# A minibinder against the Phe23 patch of a bacterial phosphoesterase

A phenylalanine on a short helix is the landmark of this site on a bacterial phosphoesterase. Its ring lies near alanines and an isoleucine, with acidic side chains along the border. The binder was an 89-residue miniprotein that faced this patch with its first two helices and its N-terminal loop.

Target sequence: MNSRATIIGLISDTHGLVRPEVFAALQGVSQIFHAGDVGPADVLTELAAIAPIRAVYGNTDAPGRADLVECIEDVIDGVRIVVTHGHELGSPTPPKLVGAFPKADVIVYGHTHQQLVTKAARRIVVNPGAAGPRRFKLQPCVAKLYIWQGQADVELIPLGVAVEE

Starting binder sequence: QKFNFLEIFLRLSRVMRENGSSPADLIRTMKRIMKKKALNGDEAIVSELMAYAEKSAESAESSSDSSSKPSKAFRKIERKLEKLFKKQQ

This is the structural model for those sequences.
């Protein structure tokens, strides 16, 4: 049995675009969490070719969509995971997210388009960055969440080629 | 870990067929995902697949039986993908 680590794909703020690099970056994950601002349902259709996907609403997603939920809460191999877009907090920050979800071991969020990983007091707060159209000078990004035996770690995976050449 | 585009395309075809997408949408998406990145001798397989998929979609459009046209094209493409995937084994 290959159960050393469960690997979950993290993606956010696609805004209707699934970059081709996402398929290689997330190939082999057991499921995908999408942290909101998804765009048309085509995005989830394409990502489902990689692995089963669950997605939350972002502030730009139309209400009443059956393919989105308000928040994902799950426990995987003893790790409590929350996925939220974070827009209800205004400008979400790790302290606000920890305050809103005090029992979570891992909090995945989006909205700001800025990839971020913070580790504090046995918690991980992660924004995988925006995977969709390049906005500002931020490099598109996704992430992998590794879970094993009640522990978790996160790897940010930038998409595309460095532009300095 | 190698990128297994045939497995991805097979899953994509199944998902798109089940949610009512068109065979043309599938072909467009497969082309976009590949972006001419068949570097390990996969170019012949990709070319063969795309030609077959386009022919399958065109045949479905010309059929007078409109009730199952898209599903038929998807299944032809899926069978081709399964055959090509087995060749890689």
């Amino acid at each position: 049995m290959n159960s050393r680590a469960t690997i979950i794909g993290l993606i956010s703020d696609t805004h209707g675009l699934v970059r081709p690099e996402v398929f290689a970056a997330l190939q082999g994950v057991s499921q995908i969490f999408h942290a909101g601002d998804v765009g048309p349902a085509d995005v989830l259709t394409e990502l489902a070719a990689i692995a089963p996907i669950r997605a939350v609403y972002g502030n730009t997603d139309a209400p009443g969509r059956a393919d989105l939920v308000e928040c994902i809460e799950d426990v995987i191999d003893g790790v409590r995971i929350v996925v939220t877009h974070g827009h209800e907090l205004g400008s979400p920050t790790p302290p606000k997210l920890v305050g809103a979800f005090p029992k979570a071991d891992v909090i995945v969020y989006g909205h700001t388009h800025q990839q971020l990983v913070t580790k504090a007091a046995r918690r991980i707060v992660v924004n995988p960055g925006a995977a969709g159209p390049r906005r500002f000078k931020l490099q598109p990004c996704v992430a992998k969440l590794y879970i094993w035996q009640g522990q978790a770690d996160v790897e940010l995976i930038p998409l595309g080629v460095a532009v300095e050449e | 870990q190698k990128f297994n585009f045939l497995e991805i395309f097979l899953r994509l075809s199944r998902v798109m067929r089940e949610n009512g997408s068109s065979p043309a949408d599938l072909i467009r998406t497969m082309k976009r995902i590949m972006k001419k990145k068949a570097l390990n001798g996969d170019e012949a397989i990709v070319s063969e697949l795309m030609a077959y998929a386009e022919k399958s979609a065109e045949s479905a459009e010309s059929s007078s039986d409109s009730s199952s046209k898209p599903s038929k094209a998807f299944r032809k493409i899926e069978r081709k993908l399964e055959k090509l995937f087995k060749k890689q084994q």

All structures and effects on binding described here came from a prediction model, and none from a laboratory experiment. Each mutant was made from, and compared with, the best design up to that point, called the template.

## The helices over the target's Phe23 and Ala49

The first mutant changed isoleucine 8 to methionine in helix 1, and it came out behind in the prediction. Ile8 had rested against the target's Phe23, Ala49 and Ile50, whereas methionine missed Ile50. The binder shifted, bringing its Met16 against target Thr45 but breaking the hydrogen bond from its Arg32 to the backbone of target Val18. A compact, branched side chain probably seated the helix better than a long, flexible one.

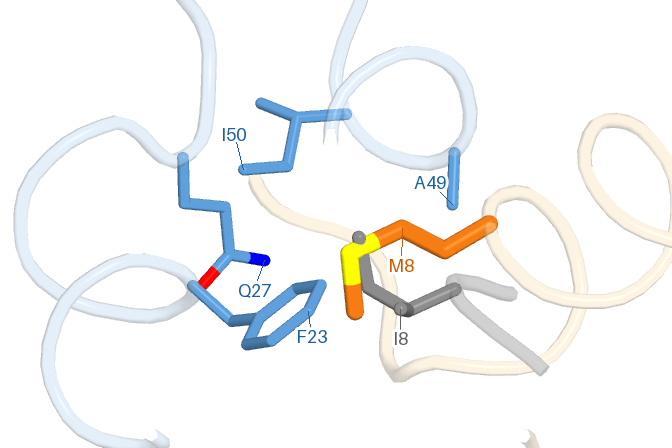
Isoleucine 8 to methionine beside target Phe23, Gln27, Ala49 and Ile50, with the old side chain gray, the new one orange and target residues blue. Only one of the repeated predictions is pictured each time, with dashes for its possible hydrogen bonds; only those that persist from model to model count as bonds in the text.

Next came glutamine 1 to arginine at the N-terminus, valine 15 to isoleucine in helix 1 and arginine 32 to leucine in helix 2. The combination was predicted to be very damaging, and the model could not place the binder reliably. Gln1 had had no stable partner, while Val15 had lain against the target's Thr45 and Ala48. Leucine could supply neither Arg32's backbone hydrogen bond nor its salt bridge to target Glu46, which makes it a suspect, though an unproven one.

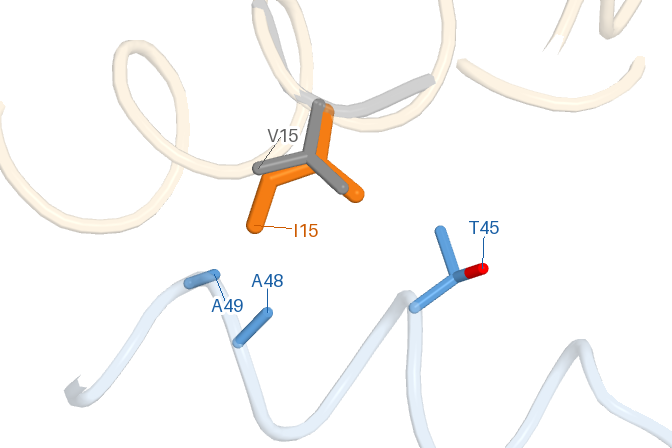
Valine 15 to isoleucine near target Thr45, Ala48 and Ala49, with the mutant laid onto the template's pose.

With isoleucine 33 to leucine in helix 2, the modelled interface deteriorated. Both isomers touched the target's Phe23, but the binder moved. Its Lys36 picked up target Val18 and Glu46, and its Met16 reached Thr45. Meanwhile binder Arg32 lost its bond to Val18, Asn19 its bond to Thr45, and Thr29 its contact with Glu46. Side-chain shape next to the ring apparently influenced how the whole binder sat.

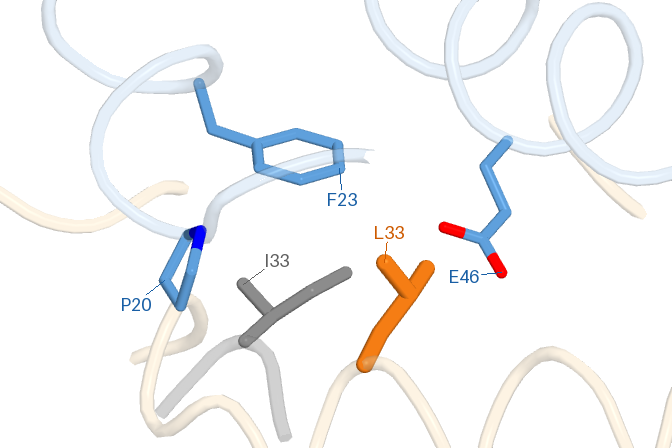
Isoleucine 33 to leucine among target Pro20, Phe23 and Glu46.

## Helix 2 and its neighbours

Changing lysine 36 to valine, further along helix 2, was predicted to be advantageous. The lysine had made no lasting contact in the template. Valine settled against the target's Pro20 and Glu21, and binder Ile8 gained a contact with target Gln27. A proline ring and the carbon stem of a glutamate offer nonpolar surface, which a short hydrophobic side chain can plausibly cover better than a mobile, charged one. This mutant became the template.

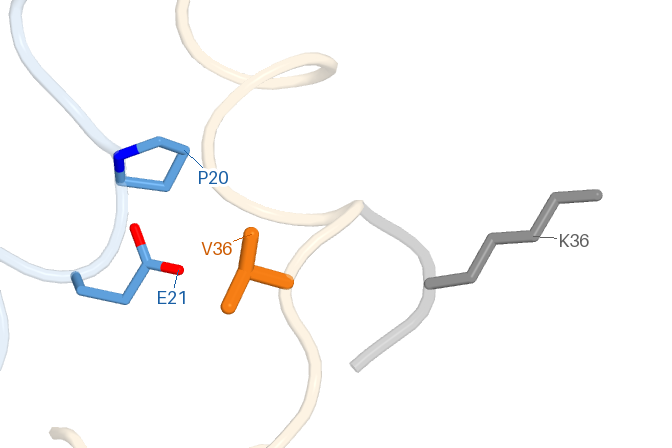
Lysine 36 to valine beside target Pro20 and Glu21, with the old binder laid onto the new pose.

Threonine 29 to glutamine, also in helix 2, came out far behind in the prediction. Thr29 had sat against the target's Glu46, and the mutant had no dependable binding position. Glutamine is longer and may not have fitted this template's arrangement, but there were no trustworthy new contacts to confirm that.

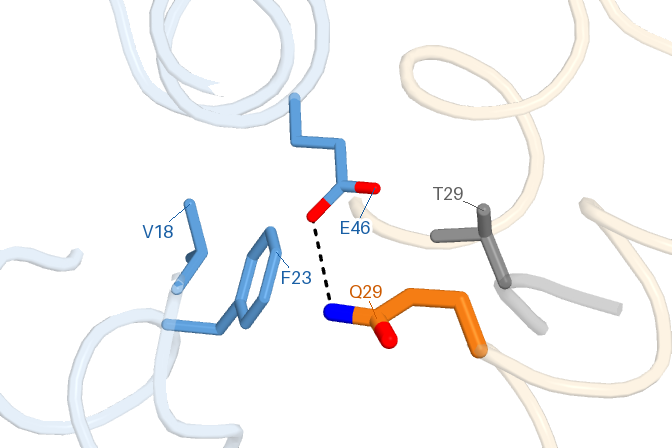
Threonine 29 to glutamine near target Val18, Phe23 and Glu46.

The following mutant combined leucine 12 to isoleucine in helix 1, valine 36 to alanine in helix 2 and leucine 39 to methionine in the loop beyond. The modelled interface deteriorated severely, leaving the binder's placement uncertain. The original side chains had touched the target's Ala49, its Pro20 and Glu21, and its Val163, respectively. Alanine would cover less of the proline, and isoleucine branches closer to the backbone than leucine, but these effects could not be separated.

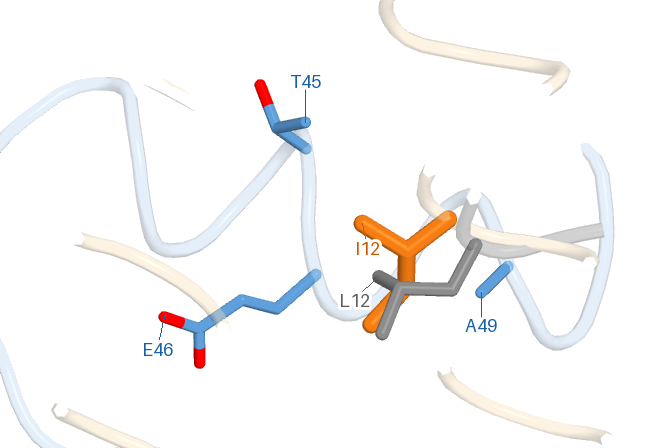
Leucine 12 to isoleucine near target Thr45, Glu46 and Ala49.

Phenylalanine 3 to leucine in the N-terminal loop, leucine 12 to glutamate and arginine 32 to phenylalanine were together predicted to be highly damaging. No credible complex emerged. The mutant gave up the ring that had covered the target's Phe23, Ala24 and Gln27, along with the arginine's polar bonds. It also put a negative charge opposite target Ala49 and close to Glu46. Any of these might have contributed.

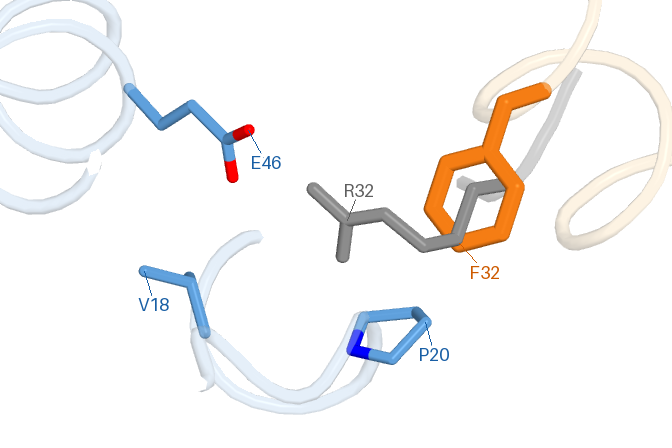
Arginine 32 to phenylalanine near target Val18, Pro20 and Glu46, with the mutant laid onto the template's pose.

## The binder's loops

On its own, phenylalanine 3 to valine came out behind in the prediction. Valine still reached the target's Ala24, but no longer Phe23 or Gln27. The backbone hydrogen bond from binder Asn4 to Gln27 disappeared, as did binder Ile8's contacts with target Gln27 and Ile50. The large ring had probably helped hold this end of the binder down.

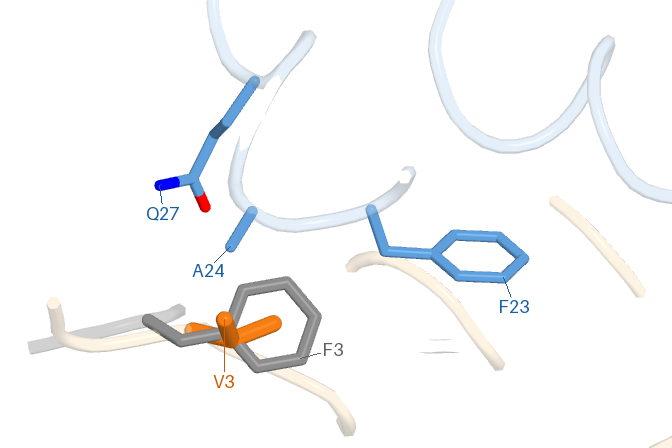
Phenylalanine 3 to valine beside target Phe23, Ala24 and Gln27.

The single replacement of phenylalanine 3 to leucine was likewise predicted to be damaging. Leucine kept the target's Phe23 and Gln27 but missed Ala24, and binder Asn4 and Ile8 again let go of Gln27. Neither aliphatic residue spanned the whole patch, suggesting that the breadth of the ring mattered beyond its hydrophobicity.

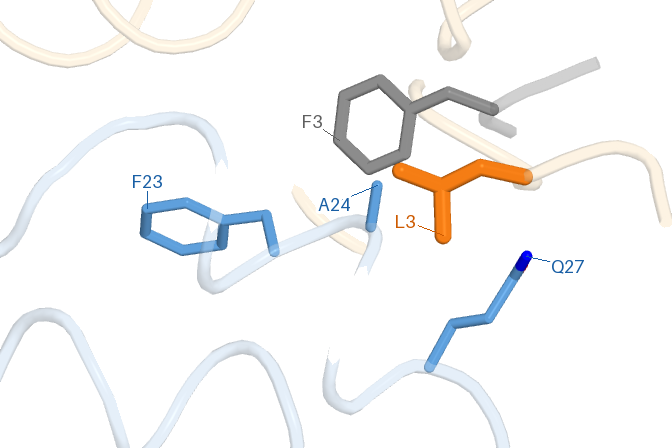
Phenylalanine 3 to leucine beside target Phe23, Ala24 and Gln27.

Leucine 39 to lysine, in the loop after helix 2, was predicted to be tolerated, with essentially no change. Leucine had touched Val163 near the target's C-terminus, and lysine found no regular partner. That outlying contact therefore seemed to contribute little. The template kept its leucine.

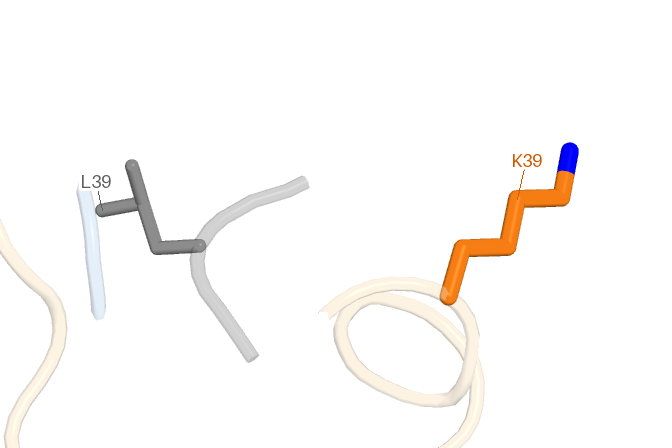
Leucine 39 to lysine, with the old binder laid onto the new pose and no target residue close enough to be drawn.

## The helices from the target's Pro20 to Glu46

When the replacement was threonine 29 to asparagine, the modelled interface deteriorated sharply. Asparagine only grazed the target's Glu46, against which threonine had packed. Farther away, binder Asn4 lost its bond to target Gln27, and binder Ile8 lost Gln27 and Ile50. In this template, the short amide may have supported helix 2 less well than threonine, with consequences across the interface.

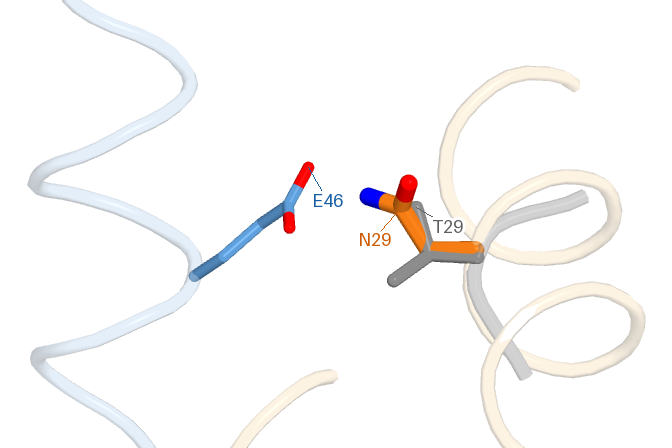
Threonine 29 to asparagine beside target Glu46.

Another mutant carried glutamate 7 to arginine and methionine 16 to valine in helix 1, plus arginine 32 to isoleucine. It fell far behind in the prediction and could not be docked with confidence. Glu7 and Met16 had only brushed the target's Gln27 and Thr45, respectively, whereas Arg32 had bonded to its Val18 and Glu46. Every mutant with a nonpolar residue at 32 had now fared very poorly, although always in the company of other replacements.

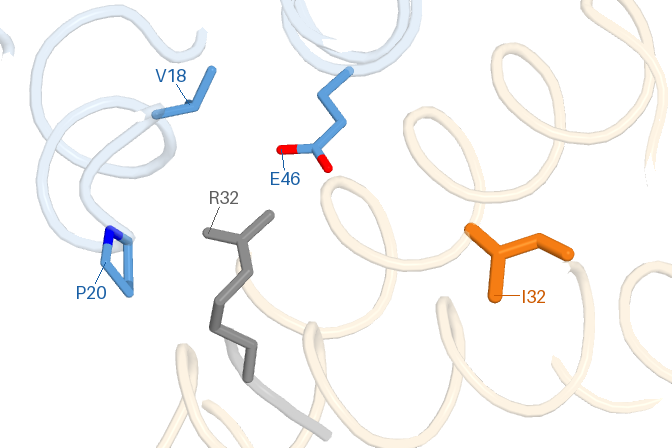
Arginine 32 to isoleucine near target Val18, Pro20 and Glu46, with the mutant laid onto the template's pose.

With lysine 37 to phenylalanine in helix 2, the modelled interface improved. The lysine had not engaged the target steadily, but the ring lay across its Pro20, Glu21 and Ala24, probably extending the nonpolar cover begun by binder Val36. Binder Thr29 gained a hydrogen bond to target Glu46, while binder Leu12 and Asn19 packed against Glu46 and Thr45, respectively. In exchange, binder Phe3 and Ile8 left target Gln27, and Ile8 also left Ile50. Phe37 joined Val36 in the template.

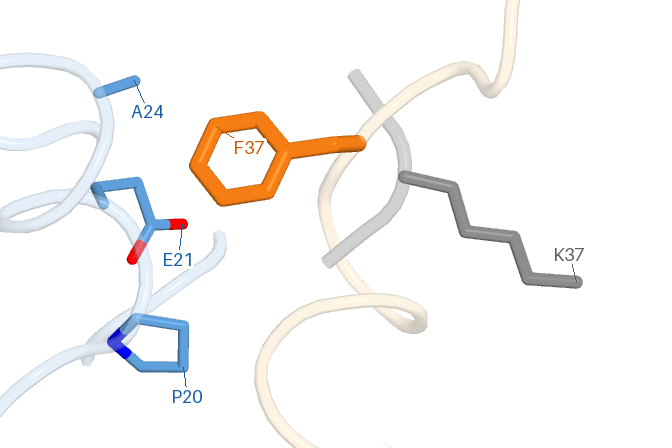
Lysine 37 to phenylalanine beside target Pro20, Glu21 and Ala24.

Glutamine 1 to serine, together with aspartate 25 to serine and threonine 29 to glutamine in helix 2, came out ahead in the prediction. Gln29 kept the hydrogen bond to the target's Glu46, added one to the Val18 backbone and leaned on Phe23. Neither Gln1 nor Asp25 had had a steady partner. Now Ser1 made a backbone hydrogen bond to target Gln27, and Ser25 skimmed target Asp42, possibly relieving repulsion between two acids.

Helix 1 gained packing too, with Leu12 on the target's Phe23, Val15 on Ala49 and Met16 on Glu46. Binder Arg32 lost its salt bridge, and Asn19 its hydrogen bond. Glutamine 29 had been predicted to be very damaging earlier, so its fit presumably depended on Phe37, the serines or both. No single replacement can be credited, and all three entered the template.

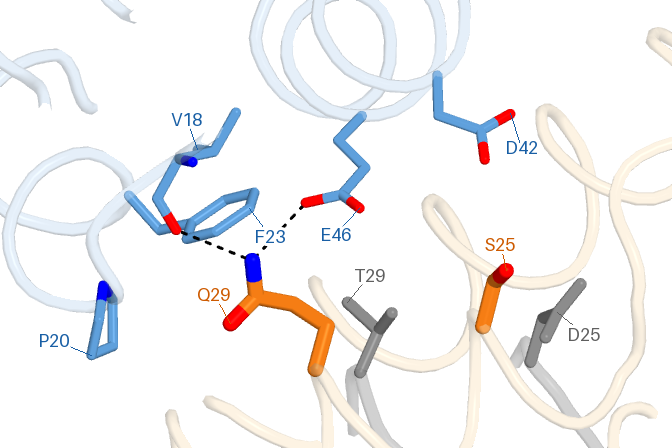
Threonine 29 to glutamine and aspartate 25 to serine among target Val18, Pro20, Phe23, Asp42 and Glu46.

Combining lysine 2 to proline in the N-terminal loop, methionine 16 to phenylalanine and isoleucine 33 to leucine was predicted to be severely damaging. The model found no convincing way to seat the binder. Lys2 had been only marginally near the target's Gln27, but Met16 had covered its Thr45 and Glu46, and Ile33 its Pro20 and Phe23. Leucine 33 had already come out behind alone, and the stiffer loop or bulky ring may have added to the cost.

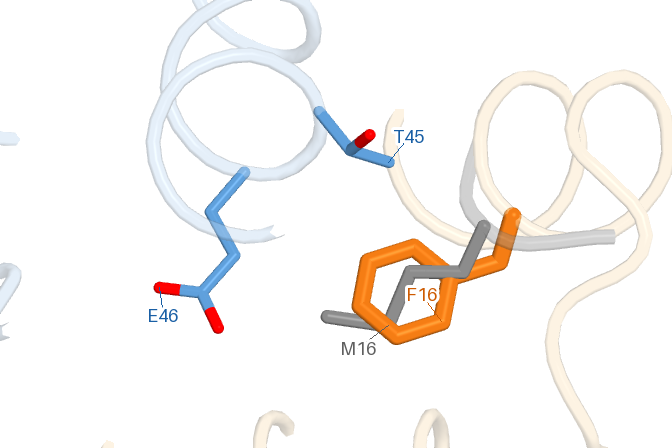
Methionine 16 to phenylalanine near target Thr45 and Glu46.

Methionine 16 to tyrosine, by itself, came out far behind in the prediction. Tyrosine preserved the packing against the target's Thr45 and Glu46 and even added a hydrogen bond to Glu46. Only the contact between binder Phe37 and target Glu21 was lost, which hardly explains so large a drop. A rigid ring may suit this spot less well than pliable methionine.

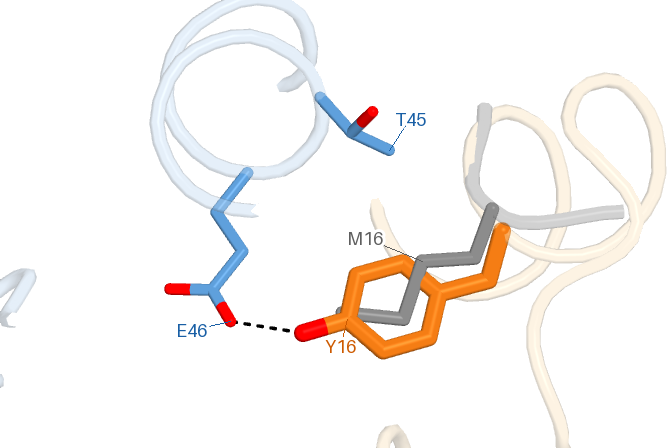
Methionine 16 to tyrosine beside target Thr45 and Glu46.

## What the site asks of a binder

The best design carried Ser1, Ser25, Gln29, Val36 and Phe37. It came out far ahead of the starting binder in the prediction, with a confidently modelled interface.

Final binder sequence: SKFNFLEIFLRLSRVMRENGSSPASLIRQMKRIMKVFALNGDEAIVSELMAYAEKSAESAESSSDSSSKPSKAFRKIERKLEKLFKKQQ

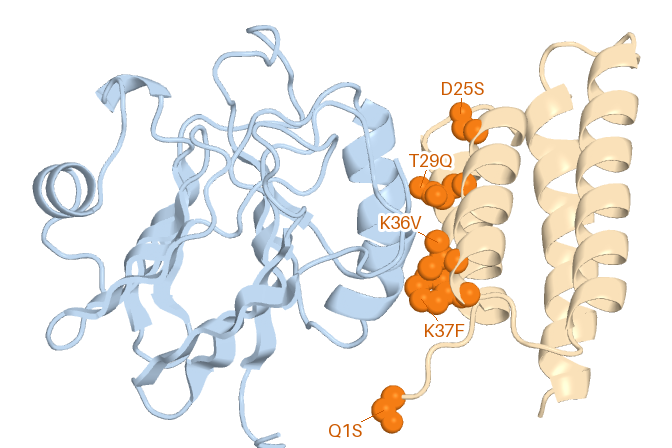
The whole final complex, with the target pale blue, the binder pale orange and side chains that differ from the start shown as orange spheres.

The predictions favored surrounding the target's Phe23 with well-fitted nonpolar side chains: a broad ring at binder position 3, isoleucine at 8 and 33, and Leu12 alongside. They also favored covering target Pro20, Glu21 and Ala24 with Val36 and Phe37, the two gains traceable to single replacements. Binder Val15 and Met16 covered the neighbouring helix around target Thr45.

At the polar border, the favored design offered hydrogen-bond donors, with Gln29 and Arg32 reaching the backbone of target Val18 and Gln29 also reaching Glu46. Glutamine 29 was favored only alongside Phe37, Ser1 and Ser25, and the best design did without Arg32's salt bridge.

The predictions argued against smaller aliphatic residues at binder position 3, methionine at 8, tyrosine at 16, asparagine at 29 and leucine at 33. Nonpolar residues at 32 looked risky too, although none was tried alone.